# Nanobody mutations at the interface with a bacterial response regulator

The target was a bacterial two-component system response regulator.

Target sequence: MNPKIMIVDDDQKLCDLYRAVFTAQGYKVCVAQNGEEALTKVTEEKPDLVLLDIMMPNIHGLHILDIMKATPEVSNTKIIMLTALSDEQTKEKAMAYGATDFIVKSETTMGEVLERVQKALTRG

Starting nanobody sequence: QVQLQESGGGLVQAGGSLRLSCKASGIILSKVFNTWYRQAPGKERELVALILNERMRYTVDSVKGRFTISRDNVQNTVYLEMNNLKPEDTAVYYCNARDGRRGLSYWGQGTQVTVSS

The two are predicted to dock like this:
């Protein structure tokens, strides 16, 4: 019924903020604070879209993206990178690995993030 | 009570093969993430491979096509098969098991792999 968004970021306060914002917009929301949790939950929760940070302990977000796209059960899940990293090489690698979009936190308002998520979900 | 015991390291010539094993007790590996990391002298520990189940396995680009991770659930052992070894693969290899549900992480003591040119 309502689209489900998974938020993957090791910053708990940021996850709480995004949960509150997306829930207020009518989305179902689940959260993972590390890569292992994200990989486990993505198969259980089957989210329609994942907002994925890159800089996390143990398993880097680019590895998480690569794993999800290589895993048939979840390879079609839409993944938007939402990260503090802004360098062009990181963005190019993410897009080559199959990310739907790449959002730099410091350059993007919450309203713009919401618009990009809505756009990604409606374009199939 | 959880113990991870790596074995199978050693000295091998470039182009050779090794099979690392990580046998676990006190934890069921099939219910947690199993990861191999490595650390060369003077360098940071880096991810090599991980397995959650048969449908979710991963090796990093630098070893893709050469290394394969697998698990034997009956023996509660995870393996790293390393083929076409290169001197840059020289490192201490660590097995890690992570129970994401409980937030707990367990490490073995490591096994040395040395690849001579």
């Amino acid at each position: 019924m309502n689209p489900k968004i998974m938020i993957v970021d090791d910053d708990q306060k940021l996850c709480d903020l995004y949960r509150a914002v997306f829930t207020a917009q009518g989305y179902k929301v689940c959260v993972a604070q590390n890569g292992e949790e994200a990989l486990t939950k993505v198969t259980e929760e089957k989210p329609d879209l994942v907002l994925l940070d890159i800089m996390m302990p143990n398993i880097h977000g680019l590895h998480i993206l690569d794993i999800m796209k290589a895993t048939p059960e979840v390879s079609n899940t839409k993944i938007i990178m939402l990260t503090a990293l802004s360098d062009e090489q990181t963005k190019e690698k993410a897009m080559a690995y199959g990310a739907t979009d790449f959002i730099v936190k410091s350059e993007t308002t919450m309203g713009e993030v919401l618009e990009r998520v809505q756009k990604a979900l409606t374009r199939g | 009570q959880v113990q991870l015991q790596e074995s199978g390291g050693g000295l091998v010539q470039a182009g050779g093969s090794l099979r690392l094993s990580c046998k676990a007790s006190g934890i069921i590996l099939s219910k947690v993430f199993n990861t191999w990391y490595r650390q060369a002298p003077g360098k940071e520990r880096e991810l090599v491979a991980l397995i959650l189940n048969e449908r979710m396995r991963y090796t990093v680009d630098s070893v893709k096509g050469r290394f394969t991770i697998s698990r034997d659930n009956v023996q509660n052992t995870v393996y790293l098969e390393m083929n076409n070894l290169k001197p840059e693969d020289t490192a201490v290899y660590y097995c890690n098991a992570r129970d994401g549900r409980r937030g707990l992480s367990y490490w073995g003591q490591g096994t040395q792999v040395t690849v001579s040119s």

All structures and binding outcomes described here were computed, not measured.

## CDR2 and its neighbours along the target helices

The mutation L52Y, in the nanobody's CDR2 (numbered sequentially along the chain), made the modelled interaction stronger and was kept. Both leucine and tyrosine only grazed target Thr40. Elsewhere, binder Arg101 came to rest against Thr40, while binder Leu50 lost contact with target Ile67. The benefit may have been indirect, since the contacts at position 52 did not explain it.

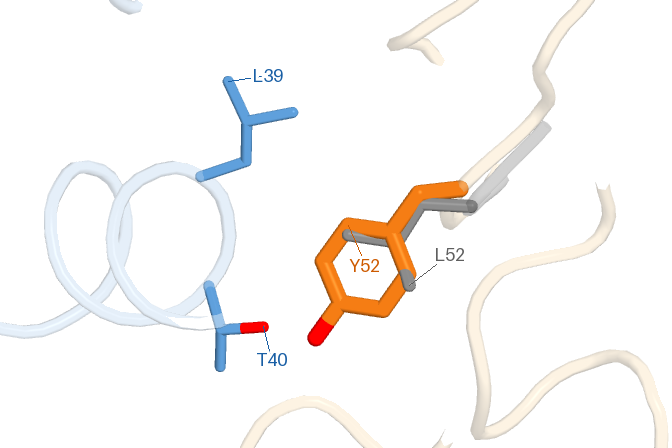
L52Y beside target Leu39 and Thr40, with the old side chain in gray, the new one in orange and target residues in blue. These views use one predicted model apiece and draw its polar contacts as dashes; some don't hold up in repeat predictions, and the text doesn't count them.

Adding Y58F and R101K caused a large predicted loss, and no reliable binding pose emerged. Binder Tyr58 had hydrogen-bonded to target His63 and Asp66 and packed against both and Ile67, while binder Arg101 had formed a salt bridge with target Glu44. Phenylalanine lacks the hydroxyl, and lysine keeps the charge with less reach, so either conservative change could have mattered.

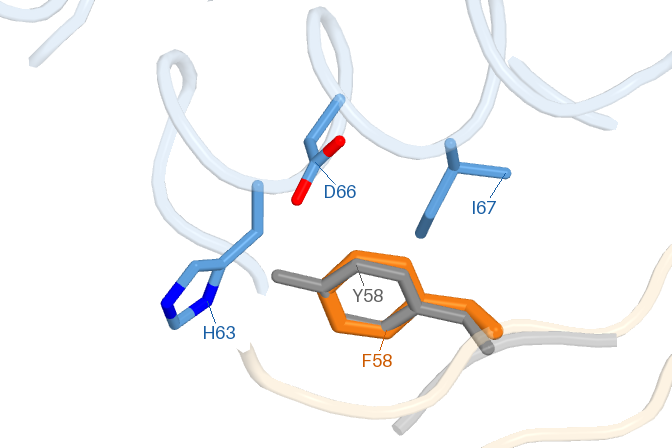
Y58F with target His63, Asp66 and Ile67.

With F33I and Y58R, the modelled interaction became much weaker, and the nanobody could not be placed with confidence. Binder Phe33, in CDR1, had lain against target Glu36 and Leu39. The variant removed aromatic rings from separate patches at once, so their effects could not be told apart.

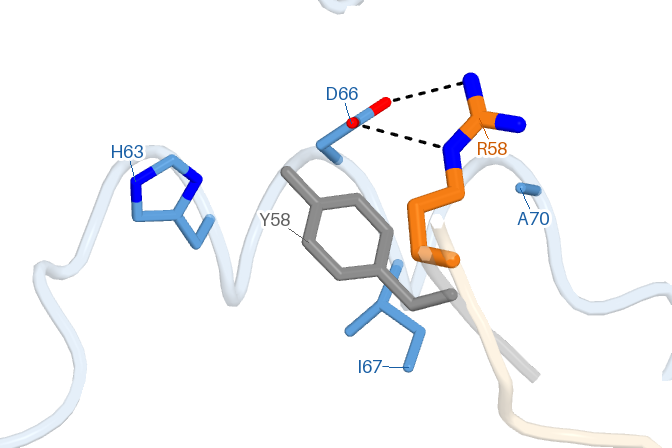
Y58R with target His63, Asp66, Ile67 and Ala70.

Pairing Y58R with R98M also gave a large predicted loss, with no dependable pose. In CDR3, methionine could not preserve the salt bridge from binder Arg98 to target Glu36. Arginine at binder position 58 could in principle pair with target Asp66, but neither variant carrying it suggested that charge could stand in for tyrosine.

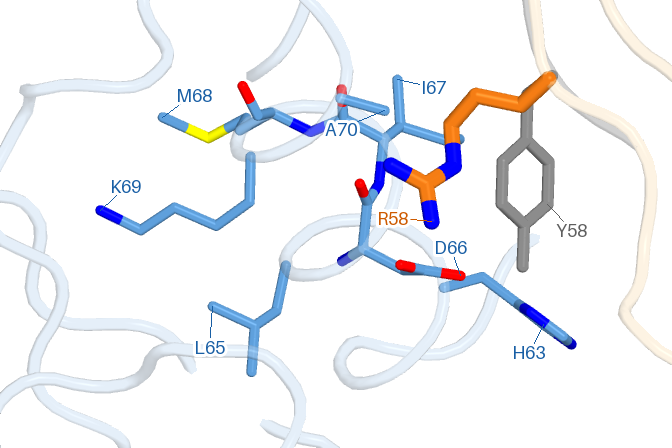
Y58R laid onto the earlier design's pose, near target His63, Asp66, Ile67 and Ala70.

## CDR3 and the acidic patch

A variant carrying Y52Q and G100R had a far weaker modelled interaction than the best design so far, which still held L52Y alone. Binder Gly100 had only brushed target Glu36 and Glu37. Arginine suits those acids in charge, but its bulk may have disturbed the loop, or the ring at binder position 52 may have been missed. The pose was too uncertain to tell.

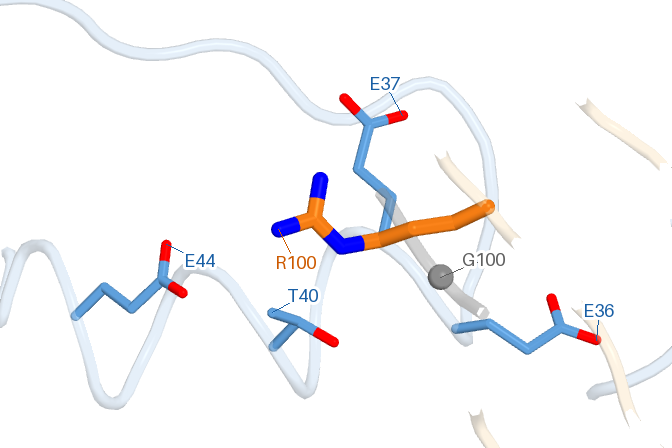
G100R with target Glu36, Glu37, Thr40 and Glu44.

R98N and G100A together produced a predicted gain, and both were carried forward. Binder Asn98 stayed against target Glu36 without the former salt bridge, and binder Ala100 now packed there too. The nanobody's framework Tyr37 met target Asn58, its Leu50 regained target Ile67, and its Arg101 left target Thr40. A compact fit around Glu36 may have outweighed the charge pair, and alanine may have stiffened the loop, but neither mutation was tested alone.

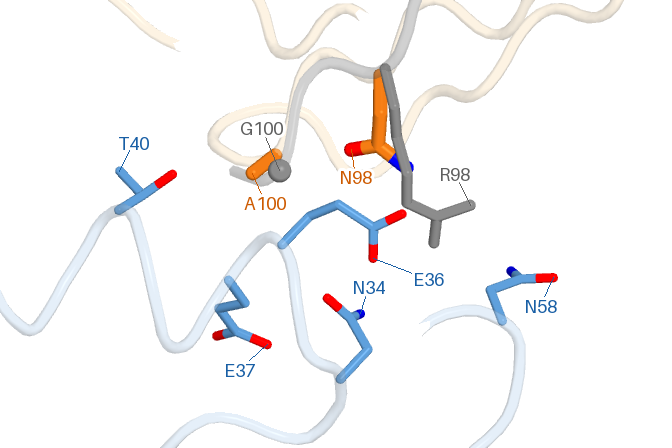
R98N and G100A with target Asn34, Glu36, Glu37, Thr40 and Asn58.

On this new background, N98S with R101E sharply weakened the modelled interaction and left the complex poorly defined. Binder Arg101 had still been paired with target Glu44, so glutamate probably turned attraction into repulsion. The shorter serine may also have lost the contact that binder Asn98 made with target Glu36.

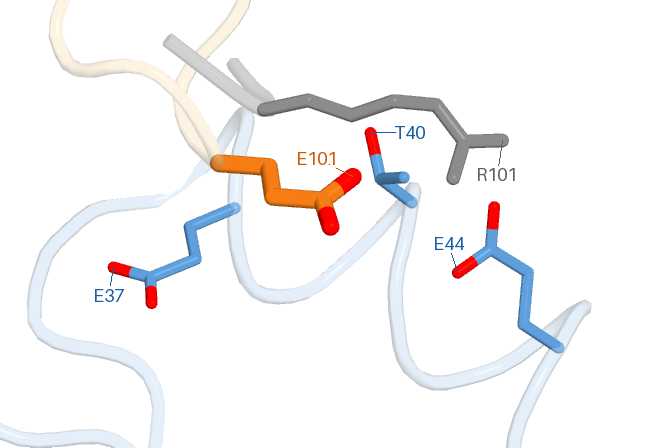
R101E superimposed on the earlier design's pose, with target Glu37, Thr40 and Glu44.

## CDR1 and CDR2 opposite target Leu39 and His63

The combination of F33Y and Y58F led to a large predicted loss and no trustworthy pose. It added a hydroxyl to the binder ring beside target Glu36 and Leu39, and removed one from the ring facing target His63 and Asp66. Crowding at the first site or lost hydrogen bonds at the second could have been responsible.

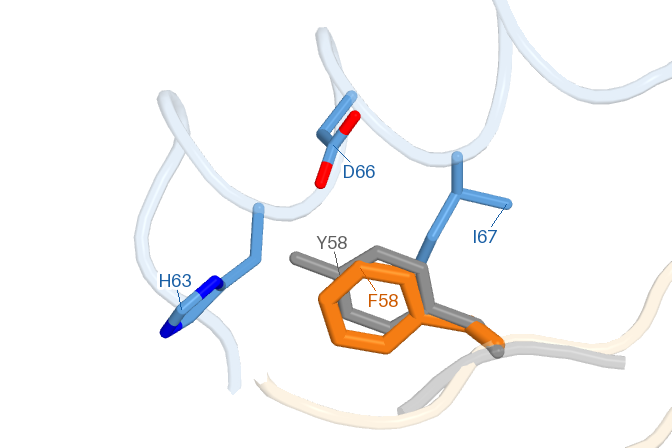
Y58F beside target His63, Asp66 and Ile67.

Y58M alone made the modelled interaction much weaker, again without a settled pose. Methionine is hydrophobic but offers neither a flat ring for target Ile67 nor a hydroxyl for target His63 and Asp66. This variant isolated binder position 58 and, alongside the phenylalanine and arginine variants, suggested that both features of tyrosine mattered.

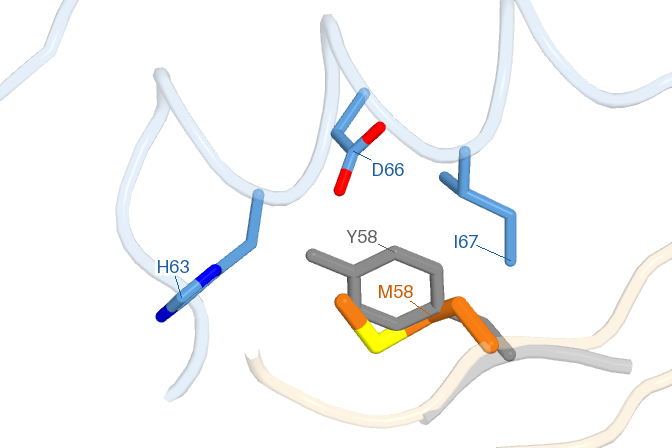
Y58M with target His63, Asp66 and Ile67.

F33I combined with R57K yielded a large predicted gain and became the best design so far. Binder Ile33 kept the contact with target Glu36 but gave up target Leu39, which binder Leu50 took up in place of target Ile67. Neither arginine nor lysine at binder position 57 touched the target consistently. The smaller Ile33 may have allowed better packing, though these modest shifts did not clearly explain so large a gain, and neither mutation could be credited alone. In hindsight, Y58R was the likelier cause of the earlier loss involving F33I.

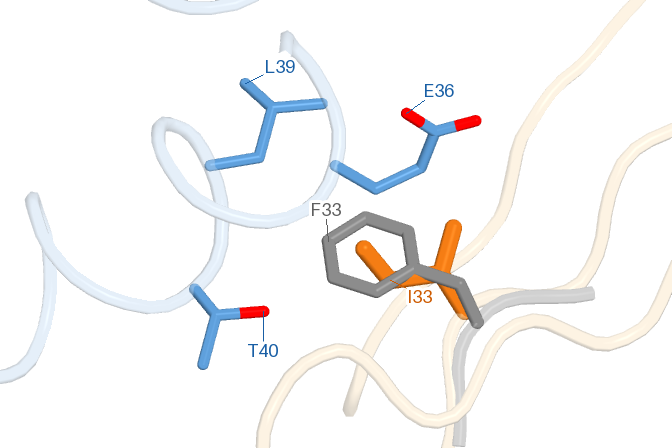
F33I with target Glu36, Leu39 and Thr40.

## Salt bridges and nearby packing in CDR2 and CDR3

When R55K and M56Q were introduced, the modelled interaction weakened greatly and no clear binding mode remained. Binder Arg55 had formed a salt bridge with target Glu73, and binder Met56 had nestled against target Leu39, Ile67 and Thr71. Since lysine retains the charge, polar glutamine on this largely hydrophobic patch was the more plausible cause.

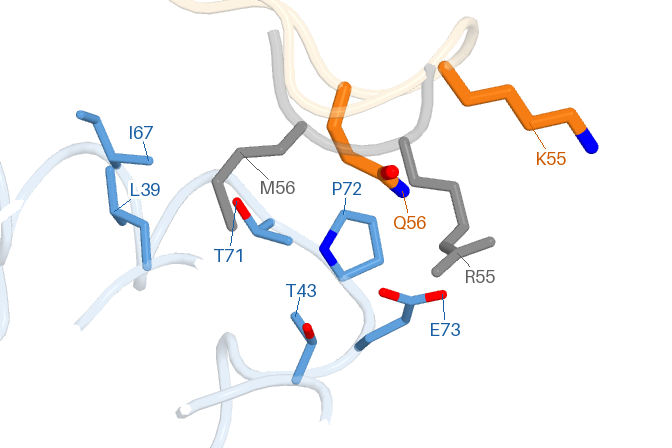
R55K and M56Q with target Leu39, Ile67, Thr71 and Glu73.

Y58D with R101F brought a large predicted loss, leaving the nanobody's placement uncertain. Aspartate removed the binder's tyrosine ring and would have put a negative charge near target Asp66. Phenylalanine could not maintain the salt bridge to target Glu44, so both mutations may have contributed.

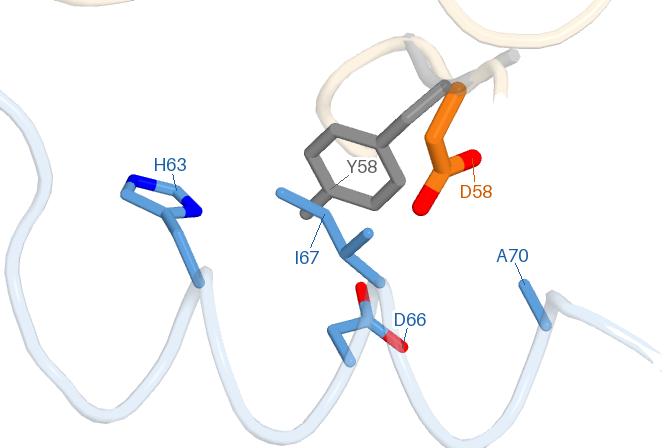
Y58D laid onto the earlier design's pose, with target His63, Asp66, Ile67 and Ala70.

The variant with N98F and A100G showed a much weaker modelled interaction, although it retained a defined pose. Binder Phe98 packed against target Glu36 and Glu37, and binder Ile33 picked up target Thr40. However, binder Gly100 lost alanine's contact with Glu36, and the salt bridge from binder Arg101 to target Glu44 disappeared. A bulky ring on an acidic surface, together with a more flexible backbone, may have shifted CDR3 unfavorably.

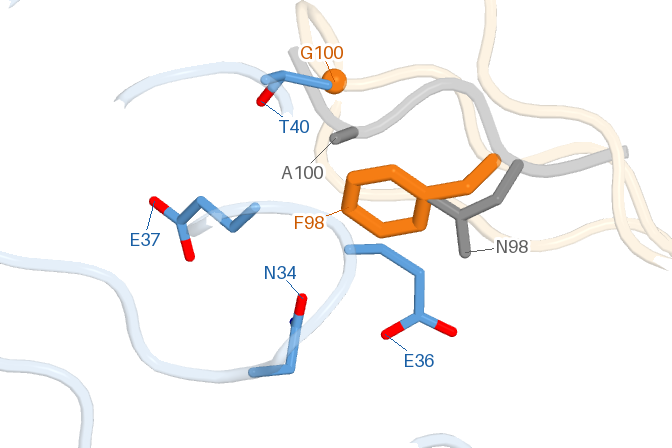
N98F and A100G with target Asn34, Glu36, Glu37 and Thr40.

## Packing around target Glu36, Leu39 and Thr40

Introducing I33N and Y52E resulted in a large predicted loss, with no convincing pose. In the best design so far, binder Ile33 rested on target Glu36, and binder Tyr52 had come to pack against target Thr40. Asparagine may have weakened the nonpolar packing, while glutamate would have brought a negative charge toward an already acidic helix.

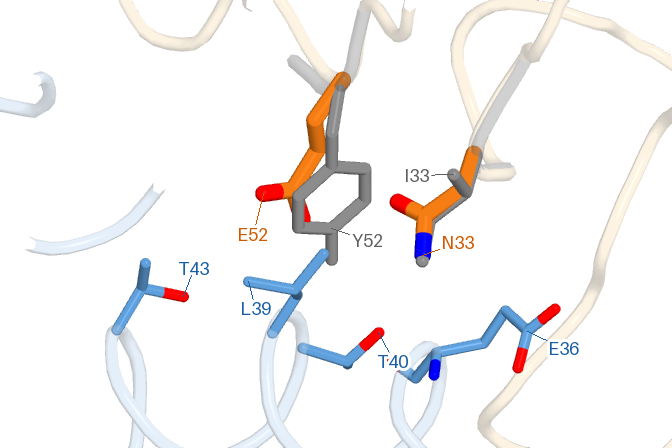
I33N and Y52E overlaid on the earlier design's pose, with target Glu36, Leu39, Thr40 and Thr43.

L50S and Y52L left the modelled interaction far weaker and its geometry unresolved. Serine was probably too small and polar to replace binder Leu50 against target Leu39. Leucine at binder position 52 had supported a pose in the starting design, which cast more suspicion on L50S, although the reversion also undid an earlier predicted gain.

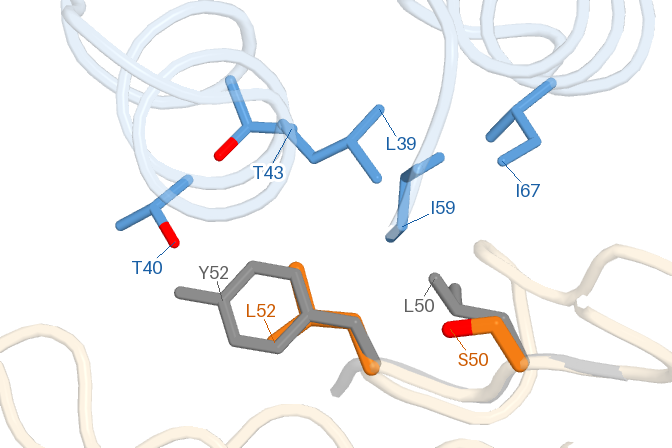
L50S and Y52L laid onto the earlier design's pose, with target Leu39, Thr40, Ile59 and Ile67.

For I33N with L50M, the predicted loss was again large, and no pose was reliable. Methionine kept binder position 50 hydrophobic but changed the shape presented to target Leu39. Both variants containing Asn33 fared poorly, consistent with a nonpolar preference at that binder position, though neither isolated it.

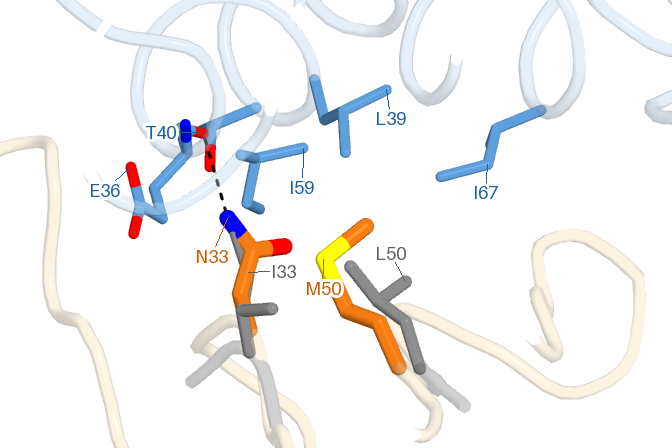
I33N and L50M with target Glu36, Leu39, Thr40, Ile59 and Ile67.

I33L with L50F greatly weakened the modelled interaction and gave no well-defined complex. Both binder side chains remained hydrophobic, so shape was the likely problem. Leucine branches differently from the isoleucine that had met target Glu36, and phenylalanine may have crowded target Leu39.

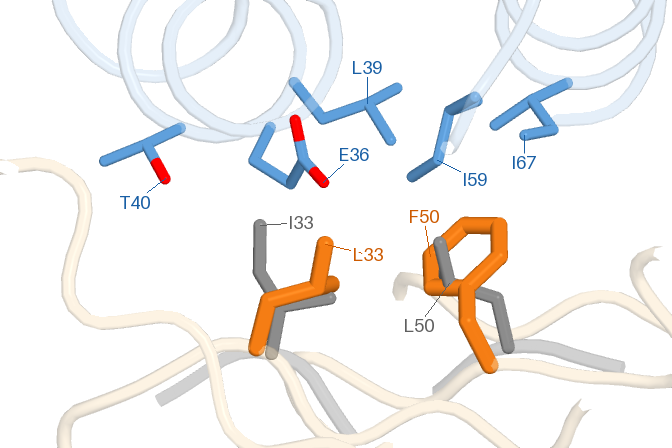
I33L and L50F with target Glu36, Leu39, Thr40, Ile59 and Ile67.

## The whole interface

The best design overall carried F33I, L52Y, R57K, R98N and G100A. It showed a large predicted gain over the start, and its interface was modelled with moderate confidence.

Final nanobody sequence: QVQLQESGGGLVQAGGSLRLSCKASGIILSKVINTWYRQAPGKERELVALIYNERMKYTVDSVKGRFTISRDNVQNTVYLEMNNLKPEDTAVYYCNANDARRGLSYWGQGTQVTVSS

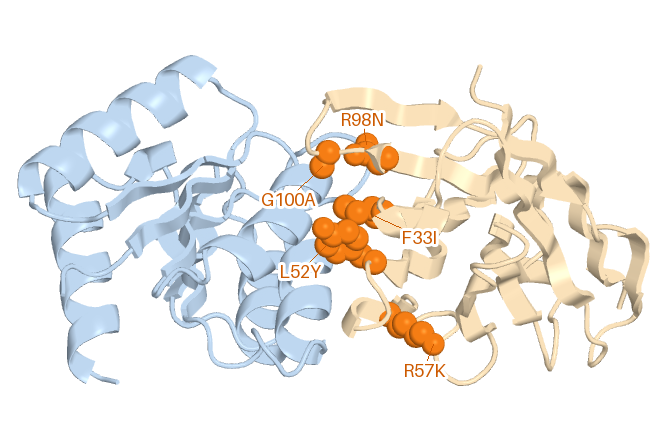
The final complex, with the target in pale blue, the binder in pale orange and side chains that differ from the start as orange spheres.

The predictions favored a binder with tyrosine at position 58, offering a ring and hydrogen bonds to the target helix bearing His63, Asp66 and Ile67. They also favored binder Leu50 and Met56 on the hydrophobic surface around target Leu39, binder Tyr52 against target Thr40, and binder Ile33, which arrived with Lys57, against target Glu36. In CDR3, the compact pair Asn98 and Ala100 suited Glu36, while binder Arg101 and Arg55 supplied positive charges for target Glu44 and Glu73, respectively.

The predictions disfavored replacing binder Tyr58, putting polar side chains at positions 33, 50 or 56, enlarging Leu50, Asn98 or Ala100, and facing the target's acidic residues with further acids. Only L52Y and Y58M were tested singly, so the other preferences were inferred from paired mutations.